Designing a minibinder for a carboxymuconolactone decarboxylase family protein from Devosiaceae

Target sequence: MTQRMQNPAFAIANVGPALISLGQALGAARTGNIQPKLVLLTHVRTSQLNGCSYCVSFHSREARKAGETEDRLYAVAAFRHSSLFSPAEKVALELTEAVTVVGSGEMVSDALWAEAGRYFTQEELAALLLEIATTNLWNRLNAATRQQFHLKAAAAAA

Starting binder: MTKEELENELQYLFFDFYDPIFFGNDEVSKEELREAIEDFEDMAKDPNIDPGSKQLLEFMIKLLKKKLEKQ

A model of the two together, with the target as the first chain:
Amino acid sequence: MTQRMQNPAFAIANVGPALISLGQALGAARTGNIQPKLVLLTHVRTSQLNGCSYCVSFHSREARKAGETEDRLYAVAAFRHSSLFSPAEKVALELTEAVTVVGSGEMVSDALWAEAGRYFTQEELAALLLEIATTNLWNRLNAATRQQFHLKAAAAAA
Amino acid sequence: MTKEELENELQYLFFDFYDPIFFGNDEVSKEELREAIEDFEDMAKDPNIDPGSKQLLEFMIKLLKKKLEKQ
Repeated sequence: MTQRMQNPAFAIANVGPALISLGQALGAARTGNIQPKLVLLTHVRTSQLNGCSYCVSFHSREARKAGETEDRLYAVAAFRHSSLFSPAEKVALELTEAVTVVGSGEMVSDALWAEAGRYFTQEELAALLLEIATTNLWNRLNAATRQQFHLKAAAAAA
Repeated sequence: MTKEELENELQYLFFDFYDPIFFGNDEVSKEELREAIEDFEDMAKDPNIDPGSKQLLEFMIKLLKKKLEKQ
């Protein structure tokens, strides 16, 4: 299967650098409860929901390098009833699902928003939502245009 | 390189090399950084490179060189 076009992230002047700069700004703005391990966990879940198999493998490897365990990665898709995740992590994963899986109702319920406010400040929620949204951007550009990934390169990284 | 080969190589280098080093936790040697910079520069000079990819490569080269200097 061949890609439908060049990756849109690379095709338009100024867009690629802007996307990289956004990622750098988000990484630099991390504070409090929005740490790399949590962010990578949301990236894995986002990528599972968007069906990007390479992205799941990539983010899972990065999570392992950041100290994540295999057991938590195996369970992340079923996080709600797992004792492996803290309440704050479960709220972050609920937000991840709510923002990623667009349905017919309101994206984030009042109940979920209130629960999120128990664990995250407004600044932390801004960072978390931007991380989720940005991962969706990359996942969806790749998926919509059927971008190819080299399995050998991904396996070599493992 | 053909246009398609350049597009595929940029996709590969970004997701399998650049992103893990800058946004992940991958360690990278000075030698690996120098080799990557040379490869990115060669791609940016290729007559078949599109303007968007060229600009992105030049932006990434700048960041790679900055990382090399800090090691």

Every structure here, and every gain, loss or tie, is a computational estimate rather than a measurement.

With the starting binder as the template, what does L10->I/F15->M/L56->A do?

Result: It is computed to be about neutral, so the template stays. In binder helix 1, I10 keeps leucine's contact with target F10, while M15 holds target W138 and trades F10, Y54 and F149 for F58. In helix 3, A56 retains only target F10. The binder shifts, perhaps accommodating side chains that differ in shape but remain nonpolar.

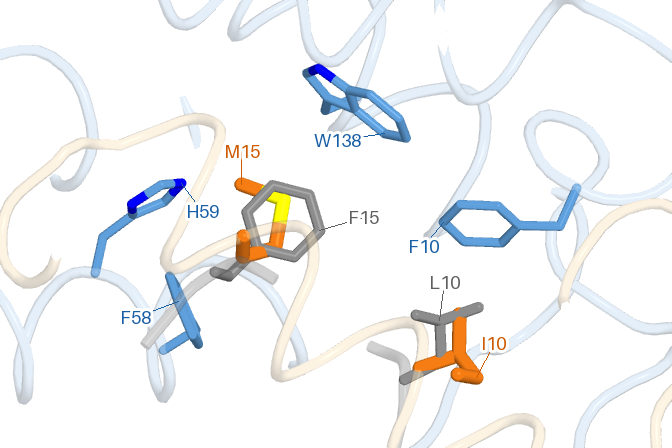
F15->M and L10->I near target F10, F58 and W138, with the old binder laid onto the new pose (old side chains gray, new orange, target residues blue). Throughout, dashed lines are the polar contacts of just the one model drawn; the text follows the consensus of the predictions, so the two can differ.

How does E7->Y/Q11->V, in helix 1, fare?

Result: This candidate is a far poorer predicted binder, with no reliable placement on the target. In the template, E7 touches target Q6, and Q11 hydrogen-bonds to target N7 and rests on F10. Valine's side chain cannot make that bond, which may contribute.

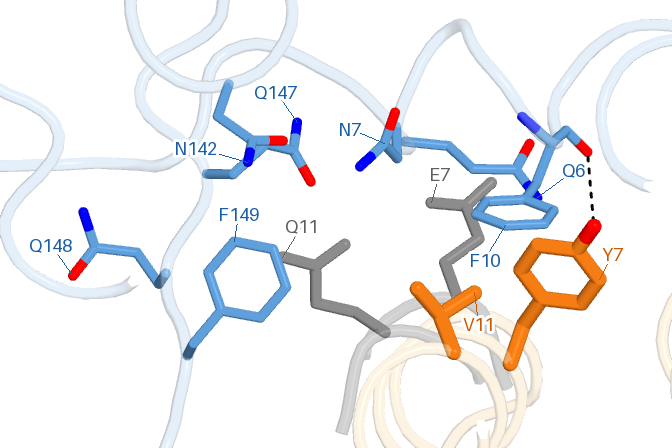
Q11->V and E7->Y with target Q6, N7 and F10.

What about L10->Y/F14->H/F23->R?

Result: The combination is computed to be strongly unfavorable, and its pose is uncertain. Binder L10 and F14 normally meet target F10, with F14 also reaching I20 and W138, while the loop's F23 covers target I20, G23 and Q24. More polar replacements probably suit these largely nonpolar contacts badly.

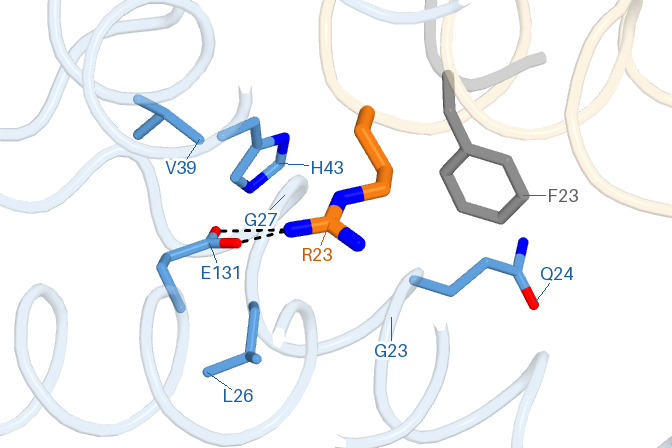
F23->R with target G23, Q24, H43 and E131.

What happens with Y18->M/F23->R/L56->E?

Result: A poorer predicted binder emerges. In a shifted pose, binder R23 gains a salt bridge to target E131 and a hydrogen bond to H43, but lies near the positive R30. Binder M18 only grazes target I20, and E56 largely abandons leucine's patch of target F10, G16, P17 and I20. New polar bonds apparently fail to repay the lost packing.

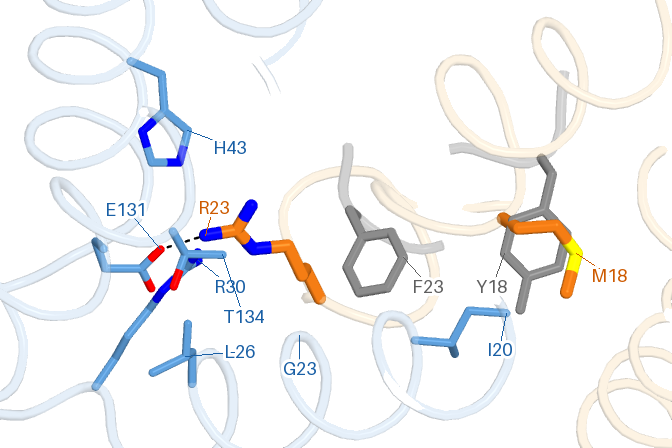
F23->R and Y18->M with target I20, R30, H43 and E131.

How does E7->A/Y12->R/Q55->L compare with the template?

Result: It is computed to be unfavorable. Binder A7 still touches target Q6, but R12 loses tyrosine's contact with target H150. In helix 3, glutamine 55 hydrogen-bonds to both the side chain and backbone of target N14; leucine cannot, a plausible cost.

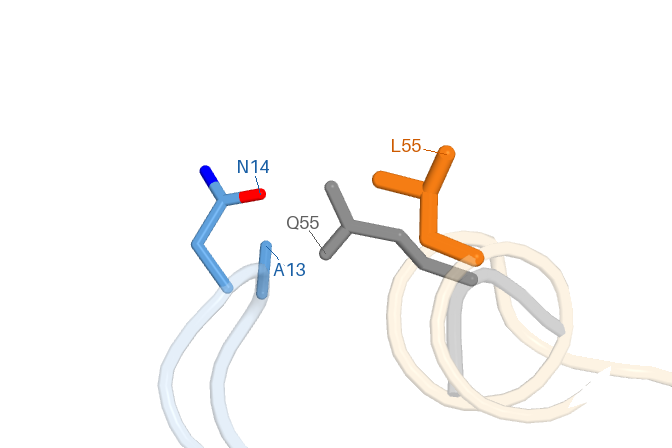
Q55->L with target A13 and N14.

What follows from E7->R/P20->E/L56->R?

Result: Predicted binding is far poorer, and no dependable pose appears. The binder's P20 ordinarily lies against target F58, and its L56 against the patch around target P17. Charges may be unwelcome at both sites, though the charge reversal beside target Q6 could also matter.

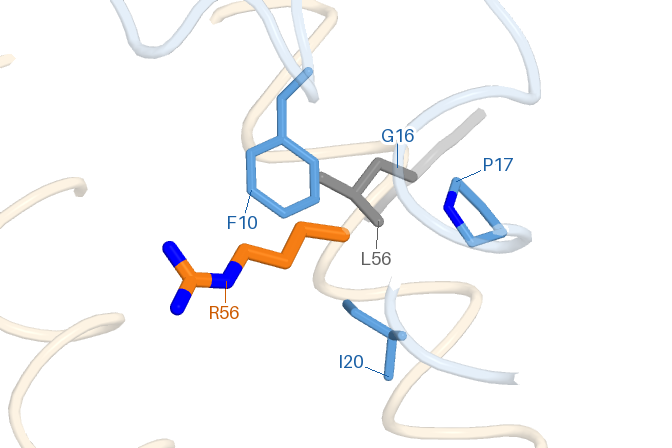
L56->R with target F10, G16, P17 and I20.

And D19->P/D50->E/L56->Q?

Result: These mutations are computed to be highly unfavorable, leaving the binder's position unresolved. In the template, D19 touches target F58 and the loop's D50 hydrogen-bonds to target Q6. A proline next to binder P20 could distort helix 1, and glutamine brings polarity to leucine's nonpolar site.

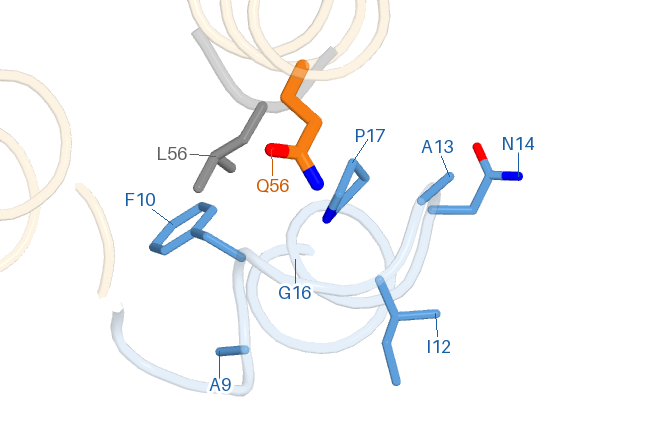
L56->Q with target F10, G16 and P17.

Where does F15->E/N25->T/D50->T land?

Result: The candidate is a poorer predicted binder. Binder E15 keeps target Y54 and F149 and bonds to the H150 backbone, but loses F10 and W138. In the binder's loops, T25 adds a hydrogen bond to target E62, while T50 drops the one to Q6. A carboxylate is probably a weak substitute for a ring among aromatic neighbors.

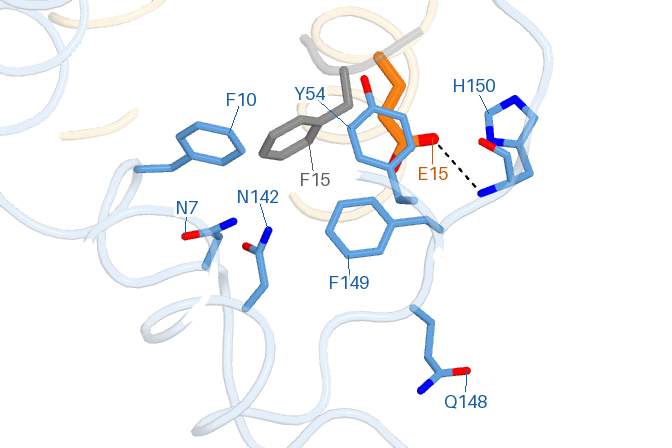
F15->E with target F10, Y54, F149 and H150.

What is the effect of F14->V/F15->I/P20->H in helix 1?

Result: It is computed to be unfavorable. Binder V14 keeps only target F10, I15 meets Y54 and F58, and H20 gives up F58. Neither branched side chain reaches target W138, and as the binder shifts, its F23 loses contacts too. Being hydrophobic seems insufficient without the right reach and shape.

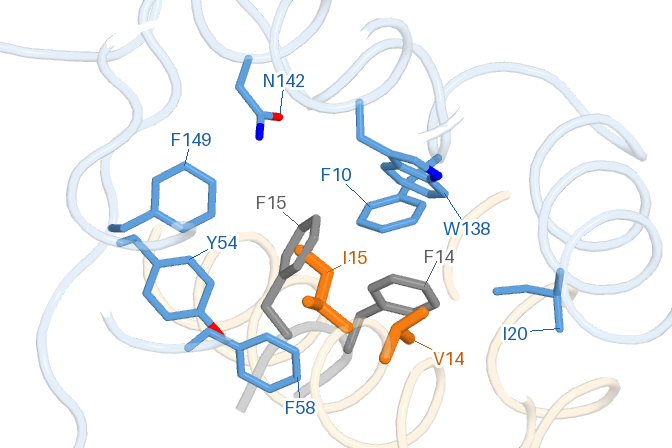
F15->I and F14->V with target F10, Y54, F58 and W138.

How does Q11->R/Q55->K/M60->V turn out?

Result: It is a much poorer predicted binder and has no trustworthy pose. The mutations replace the glutamines that bond to target N7 and N14, and shorten a side chain touching target I20. Arginine and lysine donate hydrogen bonds but cannot accept them as an amide does, which may be part of the problem.

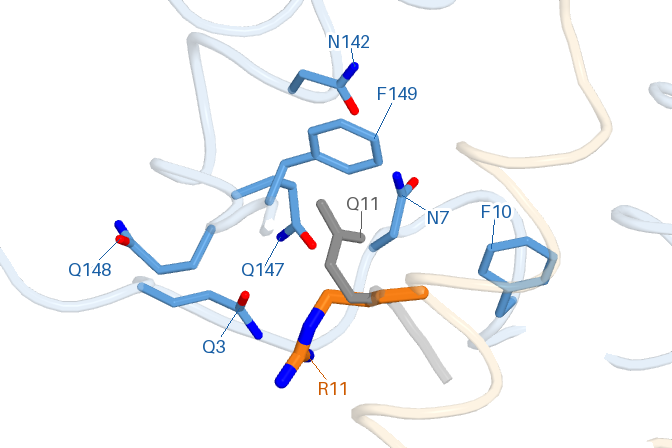
Q11->R with target N7, F10 and Q147.

What does N25->S/D26->Y/F59->M bring?

Result: This set is computed to be unfavorable. In the binder's loop, S25 loses a backbone hydrogen bond to target E62, and Y26 merely touches target K65 where aspartate forms a salt bridge. Binder M59 preserves contact with target P17 and I20, so suspicion falls more on the loop.

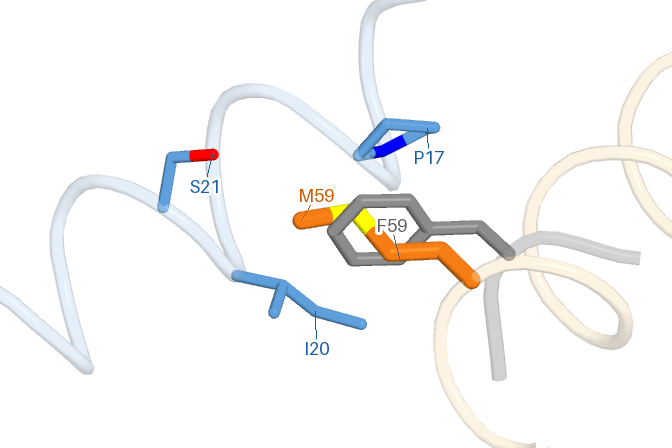
F59->M with target P17, I20 and S21.

What about Y18->W/F22->V/G24->P, around the end of helix 1?

Result: The candidate is a better predicted binder and becomes the template. Where tyrosine meets only target I20, binder W18 spreads over L19, I20, G23 and W138. V22 settles against target G23 and Q24, whereas phenylalanine has no lasting contact. Binder P24 makes no stable contact but may stiffen the loop. Broader nonpolar coverage is a likely explanation, although no mutation is tested alone.

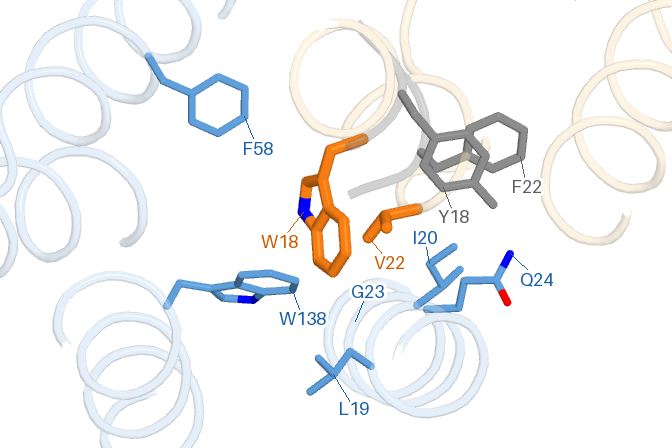
Y18->W and F22->V with target L19, I20, G23, Q24 and W138, the old binder laid onto the new pose.

On this template, how does Q11->V/Y12->E/F14->L fare?

Result: It is computed to be very unfavorable, and its placement is doubtful. The template's Q11 bonds to target N7 and Q147, its Y12 touches L151, and its F14 lies against F10, I20 and W138. Removing an amide and both rings together may undermine helix 1's hold.

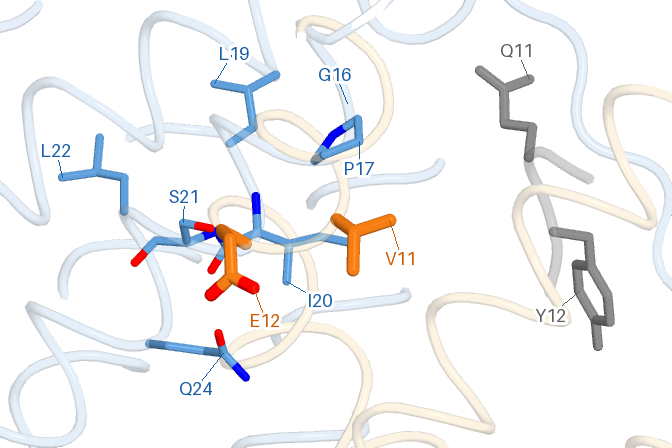
Q11->V and Y12->E with target P17, I20 and Q24, the variant laid onto the earlier design's pose.

What happens with F15->D/Q55->E/L56->N?

Result: This is a far poorer predicted binder. Binder D15 hydrogen-bonds to target Y54 but loses W138 and F149. E55 forfeits the bonds to target N14, and N56 bonds to the target F10 backbone while leaving G16 and P17. Again, fresh hydrogen bonds seem not to offset what is lost.

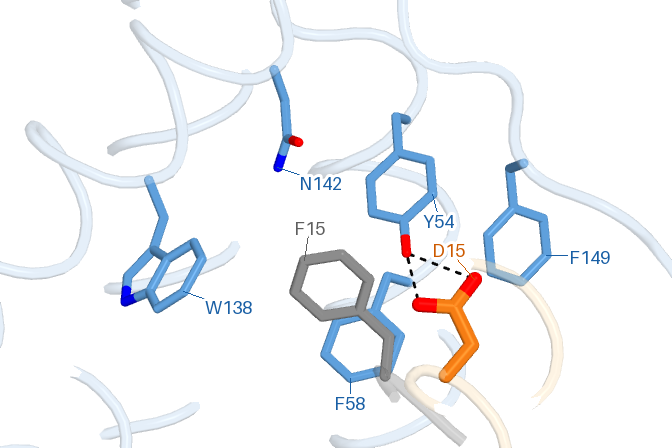
F15->D with target Y54, F58, W138 and F149.

How does Y12->F/I21->L, in helix 1, compare?

Result: The pair is computed to be favorable and is carried into the template. Binder F12 adds target K152 to tyrosine's contact with L151. L21 keeps the backbone hydrogen bond to target Q24 and now also meets I20. This extra packing may explain the gain, even though binder W18 loses target L19 and W138.

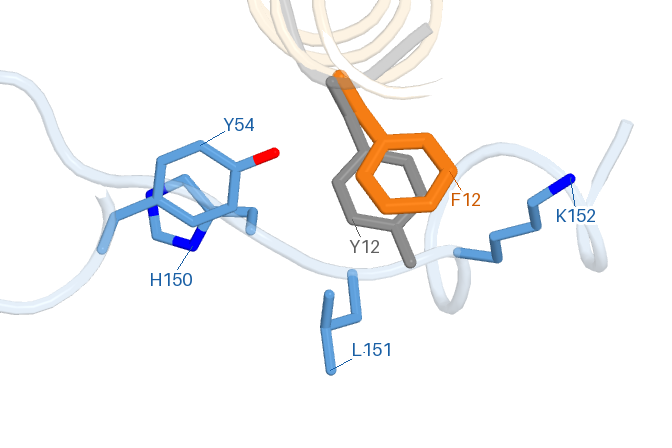
Y12->F with target H150, L151 and K152.

What comes of L6->I/F15->V/S53->N?

Result: Predicted binding is much poorer. Binder position 6 has no lasting target contact either way. V15 trades target Y54, W138 and F149 for F58, N53 loses serine's hydrogen bond to target Q6, and the binder shifts. Valine is probably too short for this aromatic pocket.

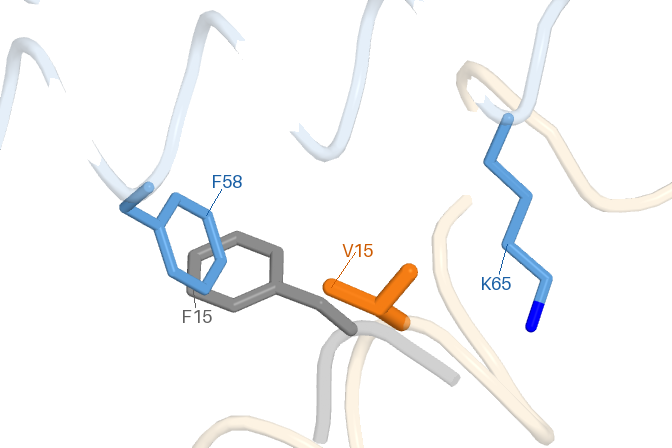
F15->V with target F58 and K65, the old binder laid onto the new pose.

And what of F12->Y/G52->A/S53->N?

Result: A better predicted binder results, and it becomes the template. Binder Y12 keeps target K152 but loses L151. A52 reaches target I12, where glycine only brushes F10, and alanine may also steady helix 3. N53 here maintains the bond to target Q6, suggesting that the previous candidate's trouble lies mainly with V15.

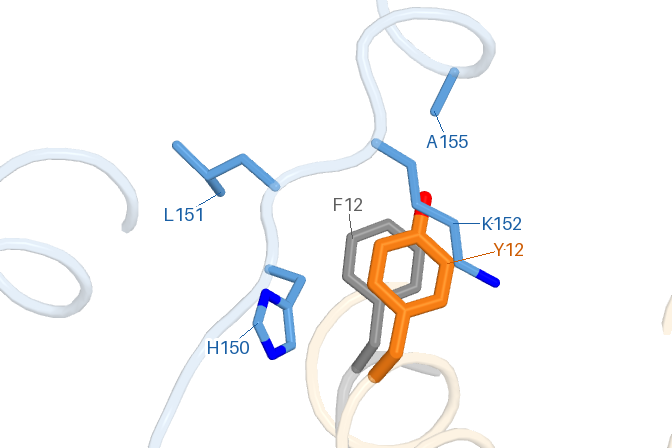
F12->Y with target H150, K152 and A155.

The best design overall carries Y18->W/I21->L/F22->V/G24->P/G52->A/S53->N, with position 12 back at tyrosine. It is a far better predicted binder than the start, and its interface is modelled with confidence.

Final binder: MTKEELENELQYLFFDFWDPLVFPNDEVSKEELREAIEDFEDMAKDPNIDPANKQLLEFMIKLLKKKLEKQ

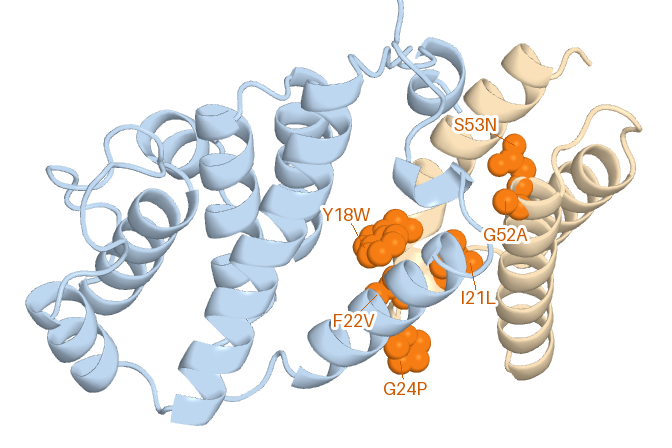
The whole final complex, with the target pale blue, the binder pale orange and side chains that differ from the start as orange spheres.

What does this target want from a binder? The predictions favor a broad nonpolar face, although the mutations come in groups, so single preferences remain inferences. Phenylalanines at binder 14 and 15 cover target F10, I20, Y54, W138 and F149, with methionine tolerated at 15 in one combination. Tryptophan at 18, leucine at 21 and valine at 22 extend that face along target I20, G23 and Q24, and an aromatic ring at 12 meets target K152. From helix 3, binder A52, L56 and F59 cover target I12, F10, P17 and I20, though alanine can pass at 56.

Around this face, the predictions favor glutamines at binder 11 and 55 for target N7 and N14, asparagine or serine at 53 for target Q6, and aspartate at 26 for target K65. They disfavor candidates with charged or polar side chains at binder 14, 15, 23 or 56, short branched ones at 14 or 15, or new hydrogen bonds bought at the cost of nonpolar packing.